Target, a RimI-like ribosomal protein S18 acetylase from Paenibacillus: MEREIIQVTHDNKDLHELIRKLDEDLAERYSNPDDVFTVDFSDPKVKDMIFMVAYLGGTPVGCGAIRPLDEESAELKRFYVDPGFRRQGIAGAVLSALEDQAVAMNRRIMRLEAGAPQPEALRFYASKGYYEIDRFGEYTDCESSLCYEKVL

Starting minibinder, 65 residues: QDPIIIRLLDENGEPLPPVVFPEDASPEIVKASLREQAERTDDPAYRRFILFRLRRVEAAEAEEQ

In silico complex, binder last:
């Protein structure tokens, strides 16, 4: 079955349906909704982000995005793979494609946040070489946030 | 095995030619495929993306040795 990872514009309908599923999953995991950080698509800085959607046989099954943080680093955002399609290498392929895009924009570090309510995500990132760092940016005062980075 | 196909956009939001990654191929086959794809394109953004992936494949091999 053909596997495609497609860079999409911020208004892509498949992207937004996957983001909706991600938000539903996070809402079930977090007791305090203020601990869930999203992307505001009305922010003009969305134009600086790169979005990708993964398709399996034409079905959208996963997504992710990156945004610049500073001159050396980018941040992984909105990373999600539909649970019915996990363990088929989709998550790793989307992450690798986004890491390549960060390198192409001259960022040598990828950073991310995931909370303790997401233990499978934390295990996944650790398996891909991400290590824990101090909280950064908007996460600085969020006690449930765990922050990670990887040198690309 | 079906390859992984990467489809990117240029600076104007227009599609670039796809990048094709052979599934379950040896690192030597993957590298040869990426080099050929980089040589066949006239698009600098597409070539740059392919060359970045090629360098990451090479770095992963060096760490295993």
């Amino acid at each position: 079955m053909e596997r495609e990872i497609i860079q999409v514009t911020h208004d892509n309908k498949d992207l937004h349906e996957l983001i909706r599923k991600l938000d539903e999953d996070l809402a079930e995991r977090y007791s305090n909704p203020d601990d869930v950080f999203t992307v505001d698509f009305s922010d003009p800085k969305v134009k600086d982000m790169i979005f990708m959607v993964a398709y399996l046989g034409g079905t959208p099954v996963g997504c992710g995005a990156i945004r610049p943080l500073d001159e050396e680093s980018a941040e992984l955002k909105r990373f999600y793979v539909d649970p019915g399609f996990r363990r088929q290498g989709i998550a790793g392929a989307v992450l690798s494609a986004l890491e390549d895009q960060a390198v192409a924009m001259n960022r040598r570090i990828m950073r991310l946040e995931a909370g303790a309510p997401q233990p499978e995500a934390l295990r996944f990132y650790a398996s891909k070489g991400y290590y824990e760092i101090d909280r950064f940016g908007e996460y600085t005062d969020c006690e449930s946030s765990l922050c990670y980075e990887k040198v690309l | 095995q079906d390859p992984i196909i990467i489809r990117l956009l240029d600076e104007n939001g227009e599609p670039l030619p796809p990048v094709v990654f052979p599934e379950d191929a040896s690192p030597e086959i993957v590298k040869a495929s990426l080099r050929e794809q980089a040589e066949r394109t006239d698009d600098p953004a597409y070539r740059r993306f392919i060359l970045f992936r090629l360098r990451r494949v090479e770095a992963a091999e060096a760490e295993e040795q």

The site had two parts. The binder's first strand paired with the target strand running from Arg3 to Gln7, while its second helix lay against the target helix bearing Ser96, Glu99, Asp100, Gln101, Val103 and Ala104. All structures here were modeled, and every statement about binding is a prediction drawn from the modeled interface, not a measurement.

Each variant was built on and compared with the parent sequence, the best design up to that point. Residues belong to the binder unless identified as the target's.

## Variant 1: positions 6 and 56

With p.Ile6Glu + p.Arg56Gln, computed binding went down sharply, and the complex could not be modeled with confidence. Strand residue Ile6 had packed against target Ile5, while helical Arg56 had formed salt bridges with target Glu99 and Asp100. Placing a charge beside a hydrophobic side chain and removing one from an acidic patch could each have contributed.

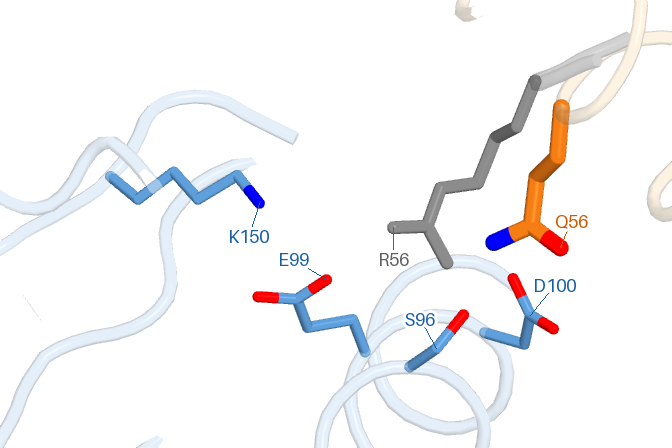
p.Arg56Gln laid onto the parent's pose near target Ser96, Glu99, Asp100 and Lys150, with the old side chain gray, the new one orange and target residues blue. Dashes in these pictures mark polar contacts in a single prediction; the text goes by what most predictions agree on, which may be fewer bonds.

## Variant 2: positions 6, 9 and 23

The combination p.Ile6Pro + p.Leu9Tyr + p.Glu23Asp was predicted to be severely damaging, with no reliable placement of the binder. Proline lacks a backbone NH and may have distorted the pairing strand. In the loops, Leu9 had rested on target Gln7 and Glu23 had paired with target Arg3, which the shorter aspartate might struggle to reach.

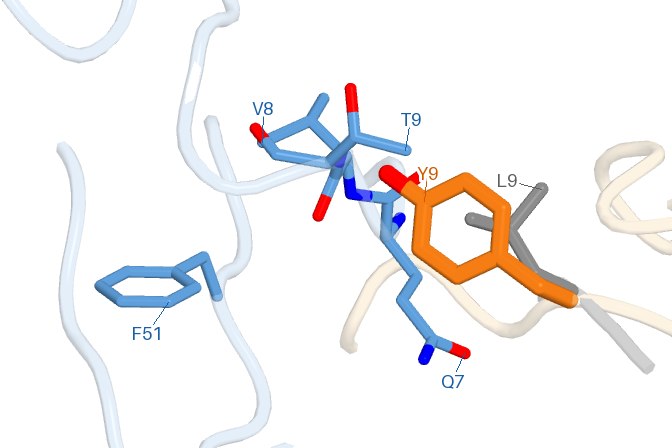
p.Leu9Tyr laid onto the parent's pose beside target Gln7, Val8, Thr9 and Phe51.

## Variant 3: positions 4 and 49

Predicted affinity decreased with p.Ile4Tyr + p.Phe49His. Ile4 had lain against target Arg3, and helical Phe49 against target Asp100 and Gln101. Tyrosine added bulk to the strand and histidine offered a smaller, more polar ring, but the model was too uncertain to show which mattered.

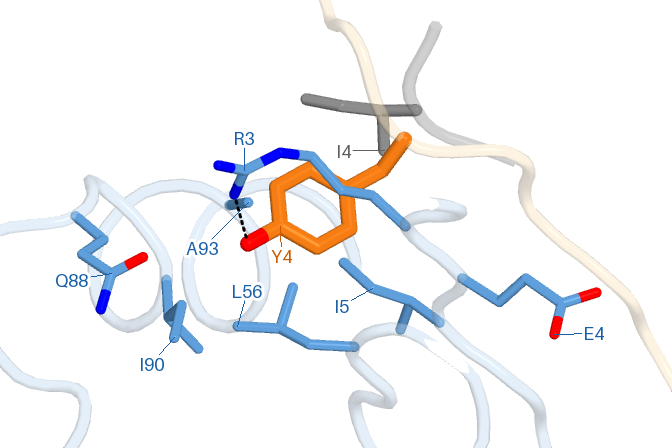
p.Ile4Tyr with nearby target residues including Arg3, Ile5, Ile90 and Ala93.

## Variant 4: positions 23, 48 and 53

Together, p.Glu23Lys + p.Arg48Gln + p.Arg53Gln were predicted to impair binding greatly, and the binder's position became uncertain. Lys23 reversed the charge that had attracted target Arg3. On the helix, neutral Gln53 could not reproduce the salt bridge from Arg53 to target Asp100, while Arg48 had only grazed target Ala104. Lost charge pairing was a plausible cause.

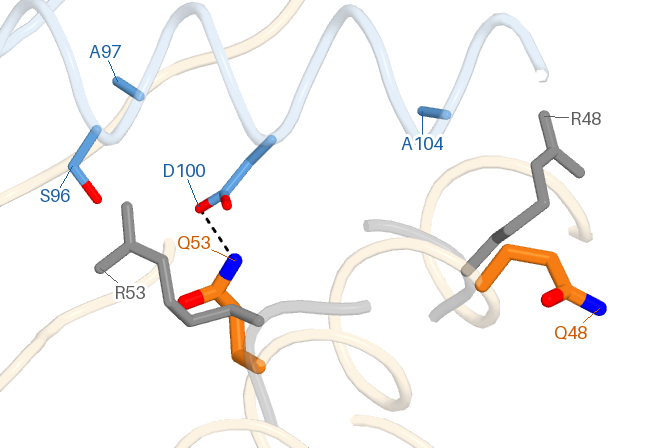
p.Arg53Gln and p.Arg48Gln opposite target Ser96, Ala97, Asp100 and Ala104.

## Variant 5: positions 8, 9 and 23

Computed binding went down for p.Leu8Phe + p.Leu9Met + p.Glu23Leu, without a dependable model of the complex. Loop residue Leu8 had only brushed target Gln7, Met52 and Gln101, so the fit of a larger ring was unclear. Methionine kept position 9 hydrophobic, but Leu23 had no charge to offer target Arg3.

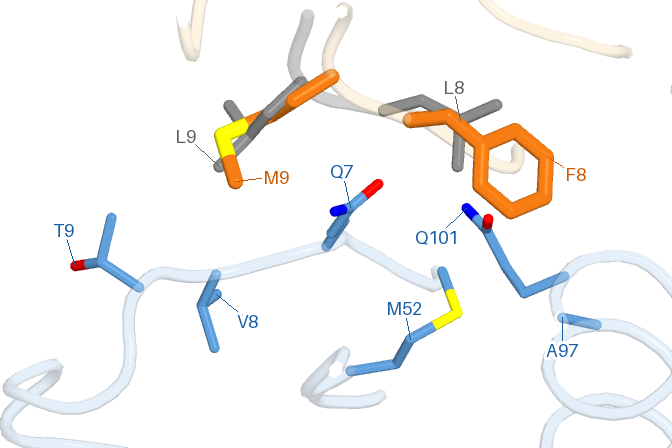
p.Leu9Met and p.Leu8Phe near target Gln7, Thr9, Met52 and Gln101.

## Variant 6: positions 2 and 49

The pair p.Asp2Leu + p.Phe49Lys brought a large decrease in predicted affinity and left the binding geometry unresolved. Asp2, in the N-terminal loop, had hydrogen-bonded to the backbone of target Met1, which a leucine side chain cannot do. Lysine, despite the nearby target Asp100, may have replaced the packing of Phe49 poorly.

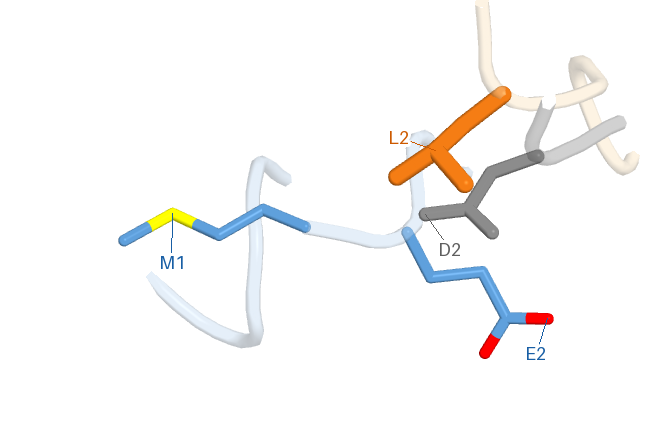
p.Asp2Leu beside target Met1 and Glu2.

## Variant 7: positions 2 and 56

p.Asp2Glu + p.Arg56Lys was predicted to be highly damaging, and no trustworthy arrangement emerged. Both substitutions preserved charge but altered reach and hydrogen-bonding geometry, at target Met1 for position 2 and at target Ser96, Glu99 and Asp100 for position 56. The old contacts did not readily explain so large a loss.

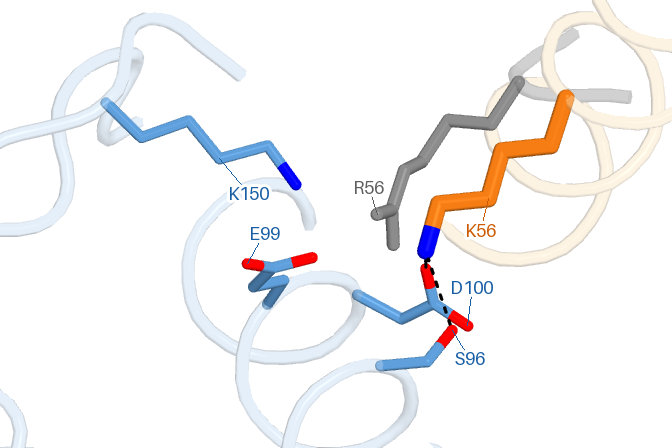
p.Arg56Lys near target Ser96, Glu99, Asp100 and Lys150.

## Variant 8: positions 2 and 9

For p.Asp2Asn + p.Leu9Tyr, predicted affinity decreased and the docking was doubtful. Asparagine could in principle still hydrogen-bond to target Met1, whereas tyrosine brought a much larger side chain to target Gln7. Both variants containing Tyr9 had now fared poorly, though neither tested it alone.

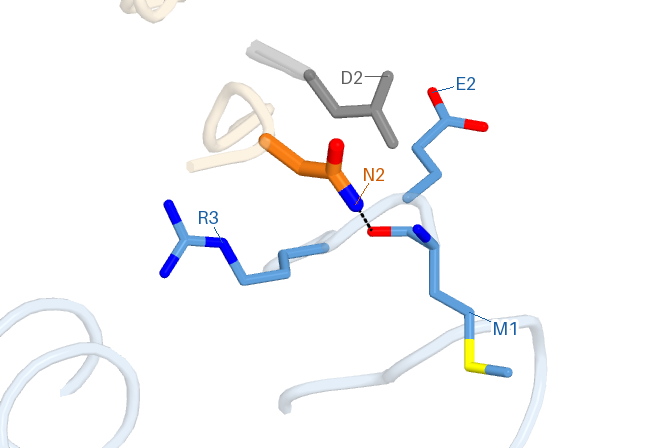
p.Asp2Asn alongside target Met1, Glu2 and Arg3.

## Variant 9: positions 49 and 54

With p.Phe49Arg + p.Leu54Ala, computed binding went up. Where Phe49 had packed on target Asp100 and Gln101, Arg49 hydrogen-bonded to target Gln101 and leaned on target Ala104. Arginine's long stem and polar tip may have suited this mixed surface. Position 54, on the same helix, made no lasting target contact before or after, so any effect there was probably indirect.

Elsewhere, Gln1 settled against target Arg3 and Leu8 against target Gln101, and Arg56 was no longer close to the like-charged target Lys150. Both substitutions entered the parent sequence.

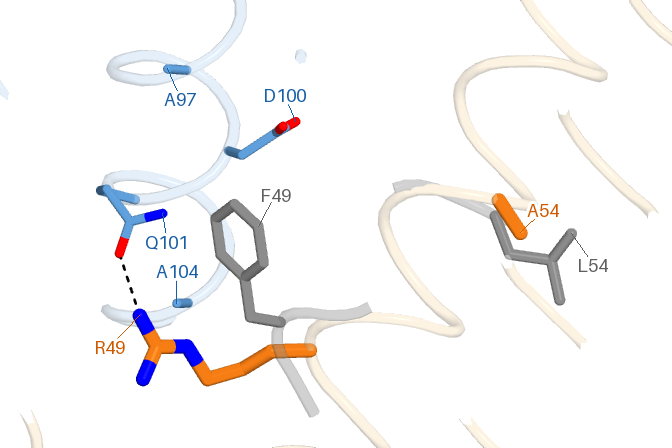
p.Phe49Arg and p.Leu54Ala with target Ala97, Asp100, Gln101 and Ala104.

## Variant 10: positions 2 and 4

Predicted affinity decreased steeply with p.Asp2Ile + p.Ile4Leu, and the model gave no firm placement. In the new parent, Asp2 had hydrogen-bonded to the backbone of target Met1 and Glu2, and Ile4 had packed on target Arg3 and Ile5. Isoleucine removed the polar side chain at position 2 and leucine shifted the branching at position 4, but the cause of the loss remained unclear.

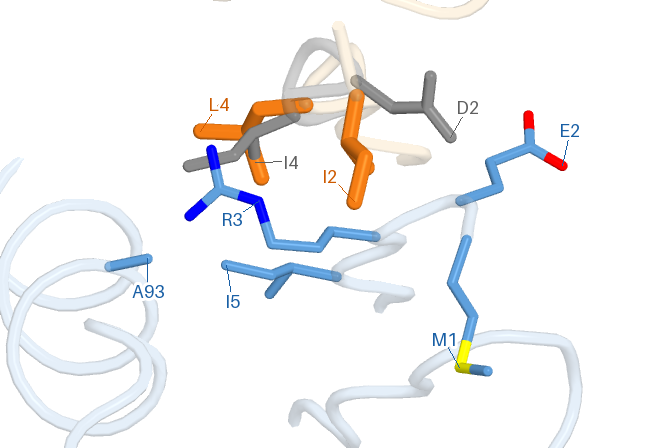
p.Asp2Ile and p.Ile4Leu near target Met1, Glu2, Arg3, Ile5 and Ala93.

## Variant 11: positions 8 and 53

The substitutions p.Leu8Lys + p.Arg53Tyr were predicted to impair binding severely, leaving no credible pose. Lysine put a charge where Leu8 had packed on target Gln101. Arg53 had hydrogen-bonded to target Ser96 and formed a salt bridge with target Asp100; as in variant 4, a neutral replacement may have left that acid without a close partner.

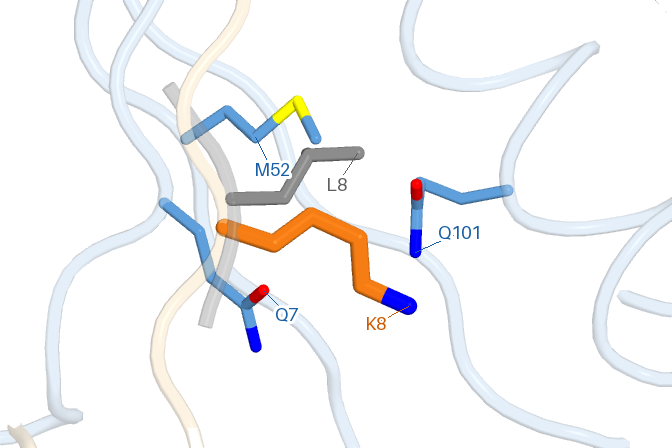
p.Leu8Lys beside target Gln7, Met52 and Gln101.

## Variant 12: positions 2 and 9

Computed binding went far down with p.Asp2Arg + p.Leu9Met, and the interface could not be reliably defined. Arginine cannot accept hydrogen bonds through its side chain as aspartate does, and its charge might have been unwelcome near target Arg3. Met9, replacing the leucine on target Gln7, could also have contributed.

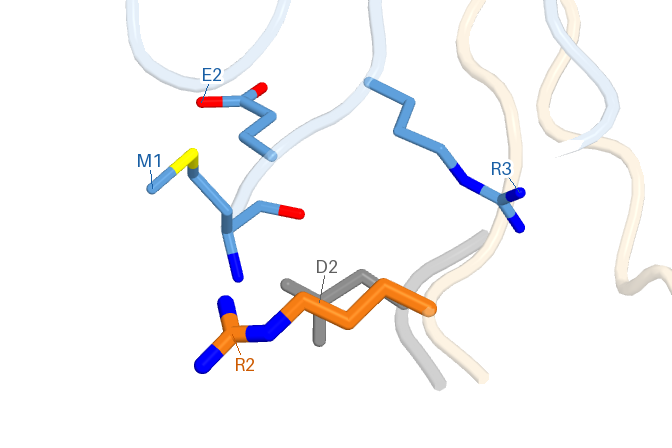
p.Asp2Arg next to target Met1, Glu2 and Arg3.

## Variant 13: positions 2 and 7

p.Asp2His + p.Arg7Ser was predicted to be very damaging, with the binder's orientation left in doubt. Besides pairing through its backbone with target Ile5 and Gln7, strand residue Arg7 had formed a salt bridge with target Glu4 and packed on target Ile6. Serine was too short and uncharged for those side-chain roles, and His2 also changed the group facing the target's N-terminus.

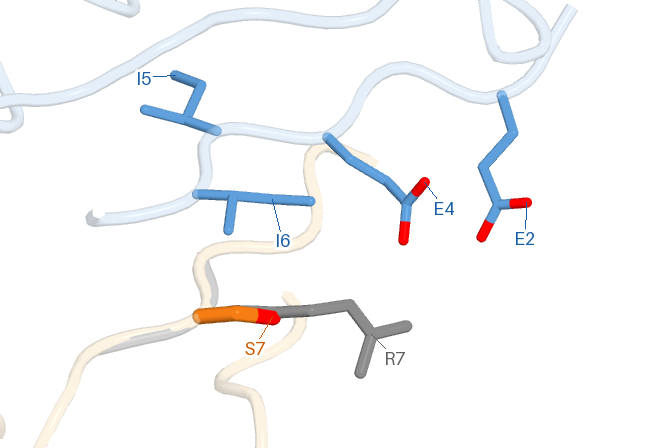
p.Arg7Ser opposite target Glu2, Glu4, Ile5 and Ile6.

## Variant 14: positions 7 and 21

A large decrease in predicted affinity followed p.Arg7Gln + p.Phe21His. Gln7 preserved the backbone pairing but lost the salt bridge to target Glu4 and the packing on target Ile6, and Asp2 lost its hydrogen bonds to target Met1 and Glu2. New packing by His21, on the second strand, against target Ala93 and by Leu9 against target Val8 apparently did not compensate. Together with variant 13, this suggested that the strand needed the Arg7 side chain as well as its backbone.

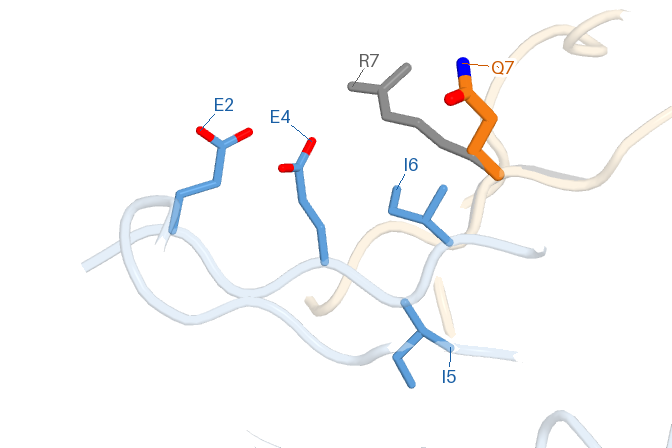
p.Arg7Gln facing target Glu2, Glu4, Ile5 and Ile6.

## Variant 15: positions 21, 49 and 52

The combination p.Phe21Gln + p.Arg49Phe + p.Phe52His was predicted to improve binding greatly. Phe52 had only packed on target Val103; His52 kept that contact, reached target Leu152, and both packed on and hydrogen-bonded to target Asp100. A ring with polar nitrogens seemed well matched to this boundary between hydrophobic and acidic residues.

The restored Phe49 gave up the hydrogen bond to target Gln101 but lay across target Ala97, Asp100 and Gln101. Ala45 and Arg48 engaged target Ala104, while Gln21 had no persistent target contact and a few N-terminal contacts disappeared. No single substitution could be credited, and all three joined Ala54 in the parent sequence.

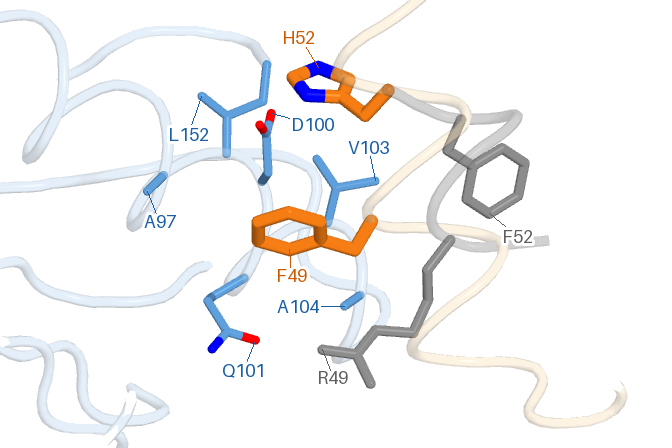
p.Arg49Phe and p.Phe52His with target Ala97, Asp100, Gln101, Val103, Ala104 and Leu152.

## Variant 16: positions 4 and 56

p.Ile4Leu + p.Arg56His was predicted to be advantageous. Leu4 packed on target Arg3 and Ile5, whereas in this parent Ile4 had reached only the former. His56 made no stable target contact, giving up the hydrogen bond to target Ser96 and the salt bridges to target Glu99 and Asp100, but also ending a renewed approach to positively charged target Lys150.

Better strand packing or reduced repulsion might have outweighed those losses. However, Leu4 had fared badly in variant 10, as had Gln56 and Lys56 in variants 1 and 7, so the surrounding sequence probably mattered. Both substitutions were carried forward.

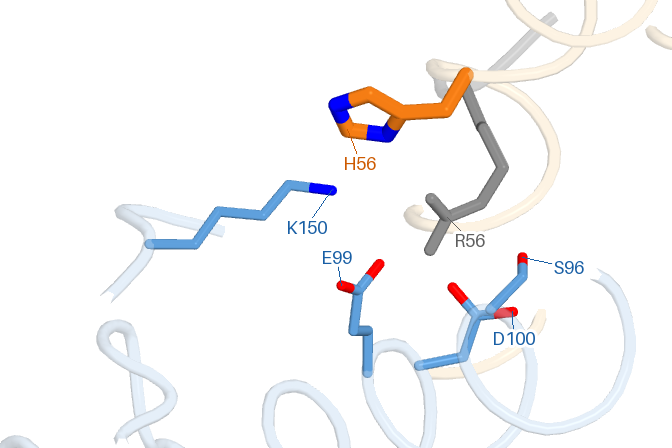
p.Arg56His near target Ser96, Glu99, Asp100 and Lys150.

## Variant 17: positions 2, 22 and 63

The set p.Asp2Ile + p.Pro22Tyr + p.Glu63Ala was predicted to be tolerated, with essentially no change in binding. Ile2 lost the hydrogen bond to target Glu2 and only skimmed target Met1, although Ile5 gained packing on target Glu2. Loop position 22 stayed clear of the target, and Ala63, near the helix's end, lost a salt bridge to target Lys128. These peripheral polar contacts appeared dispensable in this background. The parent sequence was retained.

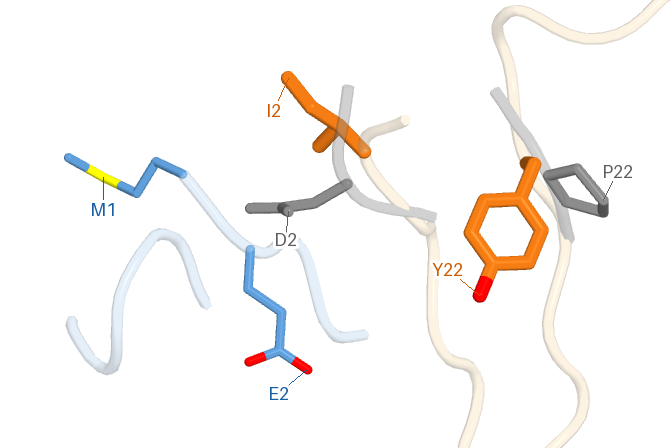
p.Asp2Ile and p.Pro22Tyr, with target Met1 and Glu2.

## Variant 18: positions 3, 49 and 63

Computed binding went down with p.Pro3Asn + p.Phe49Leu + p.Glu63Ser. Leu49 still packed on target Asp100 and Gln101 but exchanged target Ala97 for Ala104, on which Arg48 no longer packed. Loop residue Asn3 made only glancing contacts, and Asp2 let go of target Glu2. Ser63 lost the salt bridge to target Lys128, but variant 17 had tolerated that loss, making poorer helix packing a likelier, though unproven, cause.

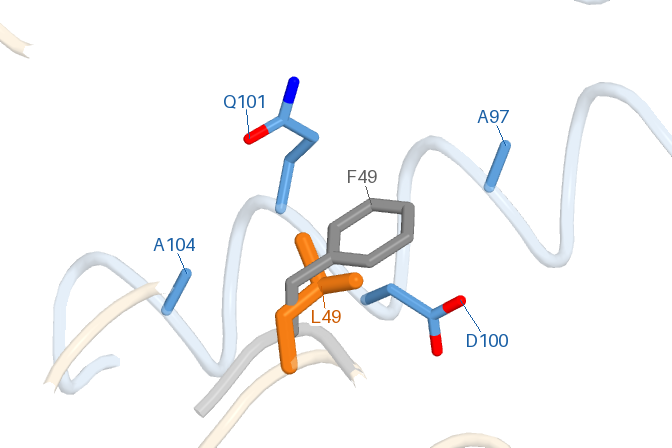
p.Phe49Leu opposite target Ala97, Asp100, Gln101 and Ala104.

## Variant 19: positions 40 and 58

Predicted affinity was about unchanged by p.Arg40Glu + p.Glu58Gln. Neither position 40, on the first helix, nor position 58, on the second, held a contact with the target before or after, which probably explained why even a charge reversal mattered little. Neither substitution was kept.

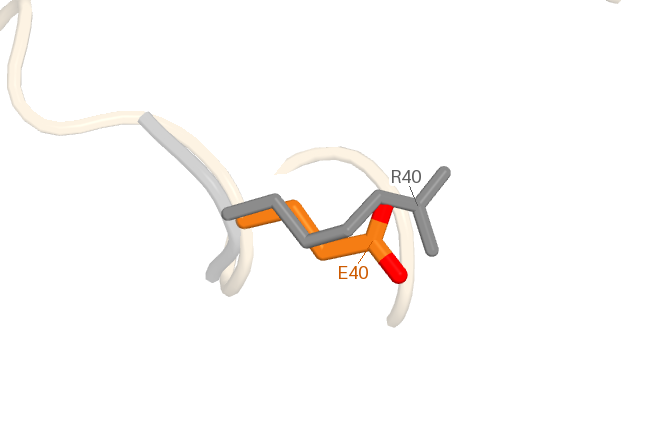
p.Arg40Glu, with no target residue close enough to be drawn.

## The resulting design and its site

Variant 16 was the best design overall, with a confidently modeled interface and far higher predicted affinity than the starting minibinder. Its net changes were p.Ile4Leu + p.Phe21Gln + p.Phe52His + p.Leu54Ala + p.Arg56His.

Final sequence: QDPLIIRLLDENGEPLPPVVQPEDASPEIVKASLREQAERTDDPAYRRFILHRARHVEAAEAEEQ

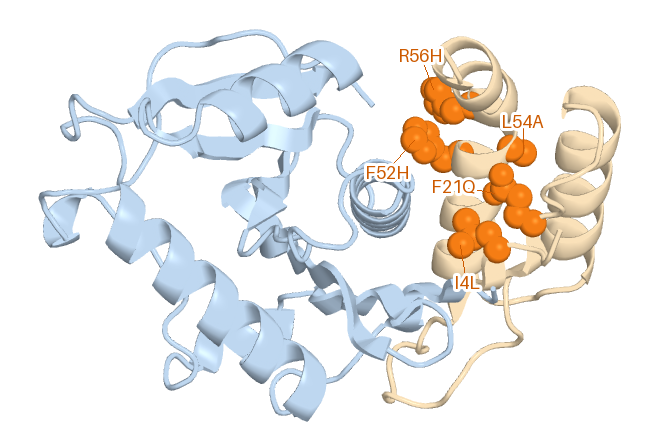
The whole final complex, with the target pale blue, the binder pale orange and side chains that differ from the start as orange spheres.

Along the target's strand, the predictions favored intact backbone pairing through Ile5 and Arg7, extended by Leu9 at target Gln7. They favored an aliphatic side chain at position 4 against target Arg3 and Ile5, arginine at position 7 for target Glu4, and glutamate at position 23 for target Arg3.

Along the target's helix, they favored Phe49 lying across target Ala97, Asp100 and Gln101, although arginine also served in one background. Beside it, they favored a polar ring, His52, between target Asp100 and Val103, and a positively charged Arg53 for target Ser96 and Asp100. Ala45 and Arg48 covered target Ala104, with Arg48 also hydrogen-bonding to target Asn106. The polar contacts of positions 2, 56 and 63 appeared optional in the later designs.

Because substitutions always came in groups, the cautions are inferences too. The predictions argued against proline or glutamate at position 6, tyrosine at position 4 or 9, methionine at position 9, and histidine, lysine or leucine at position 49. Above all, they disfavored removing the charges of Arg7 and Arg53, which faced the acidic residues of the target's strand and helix.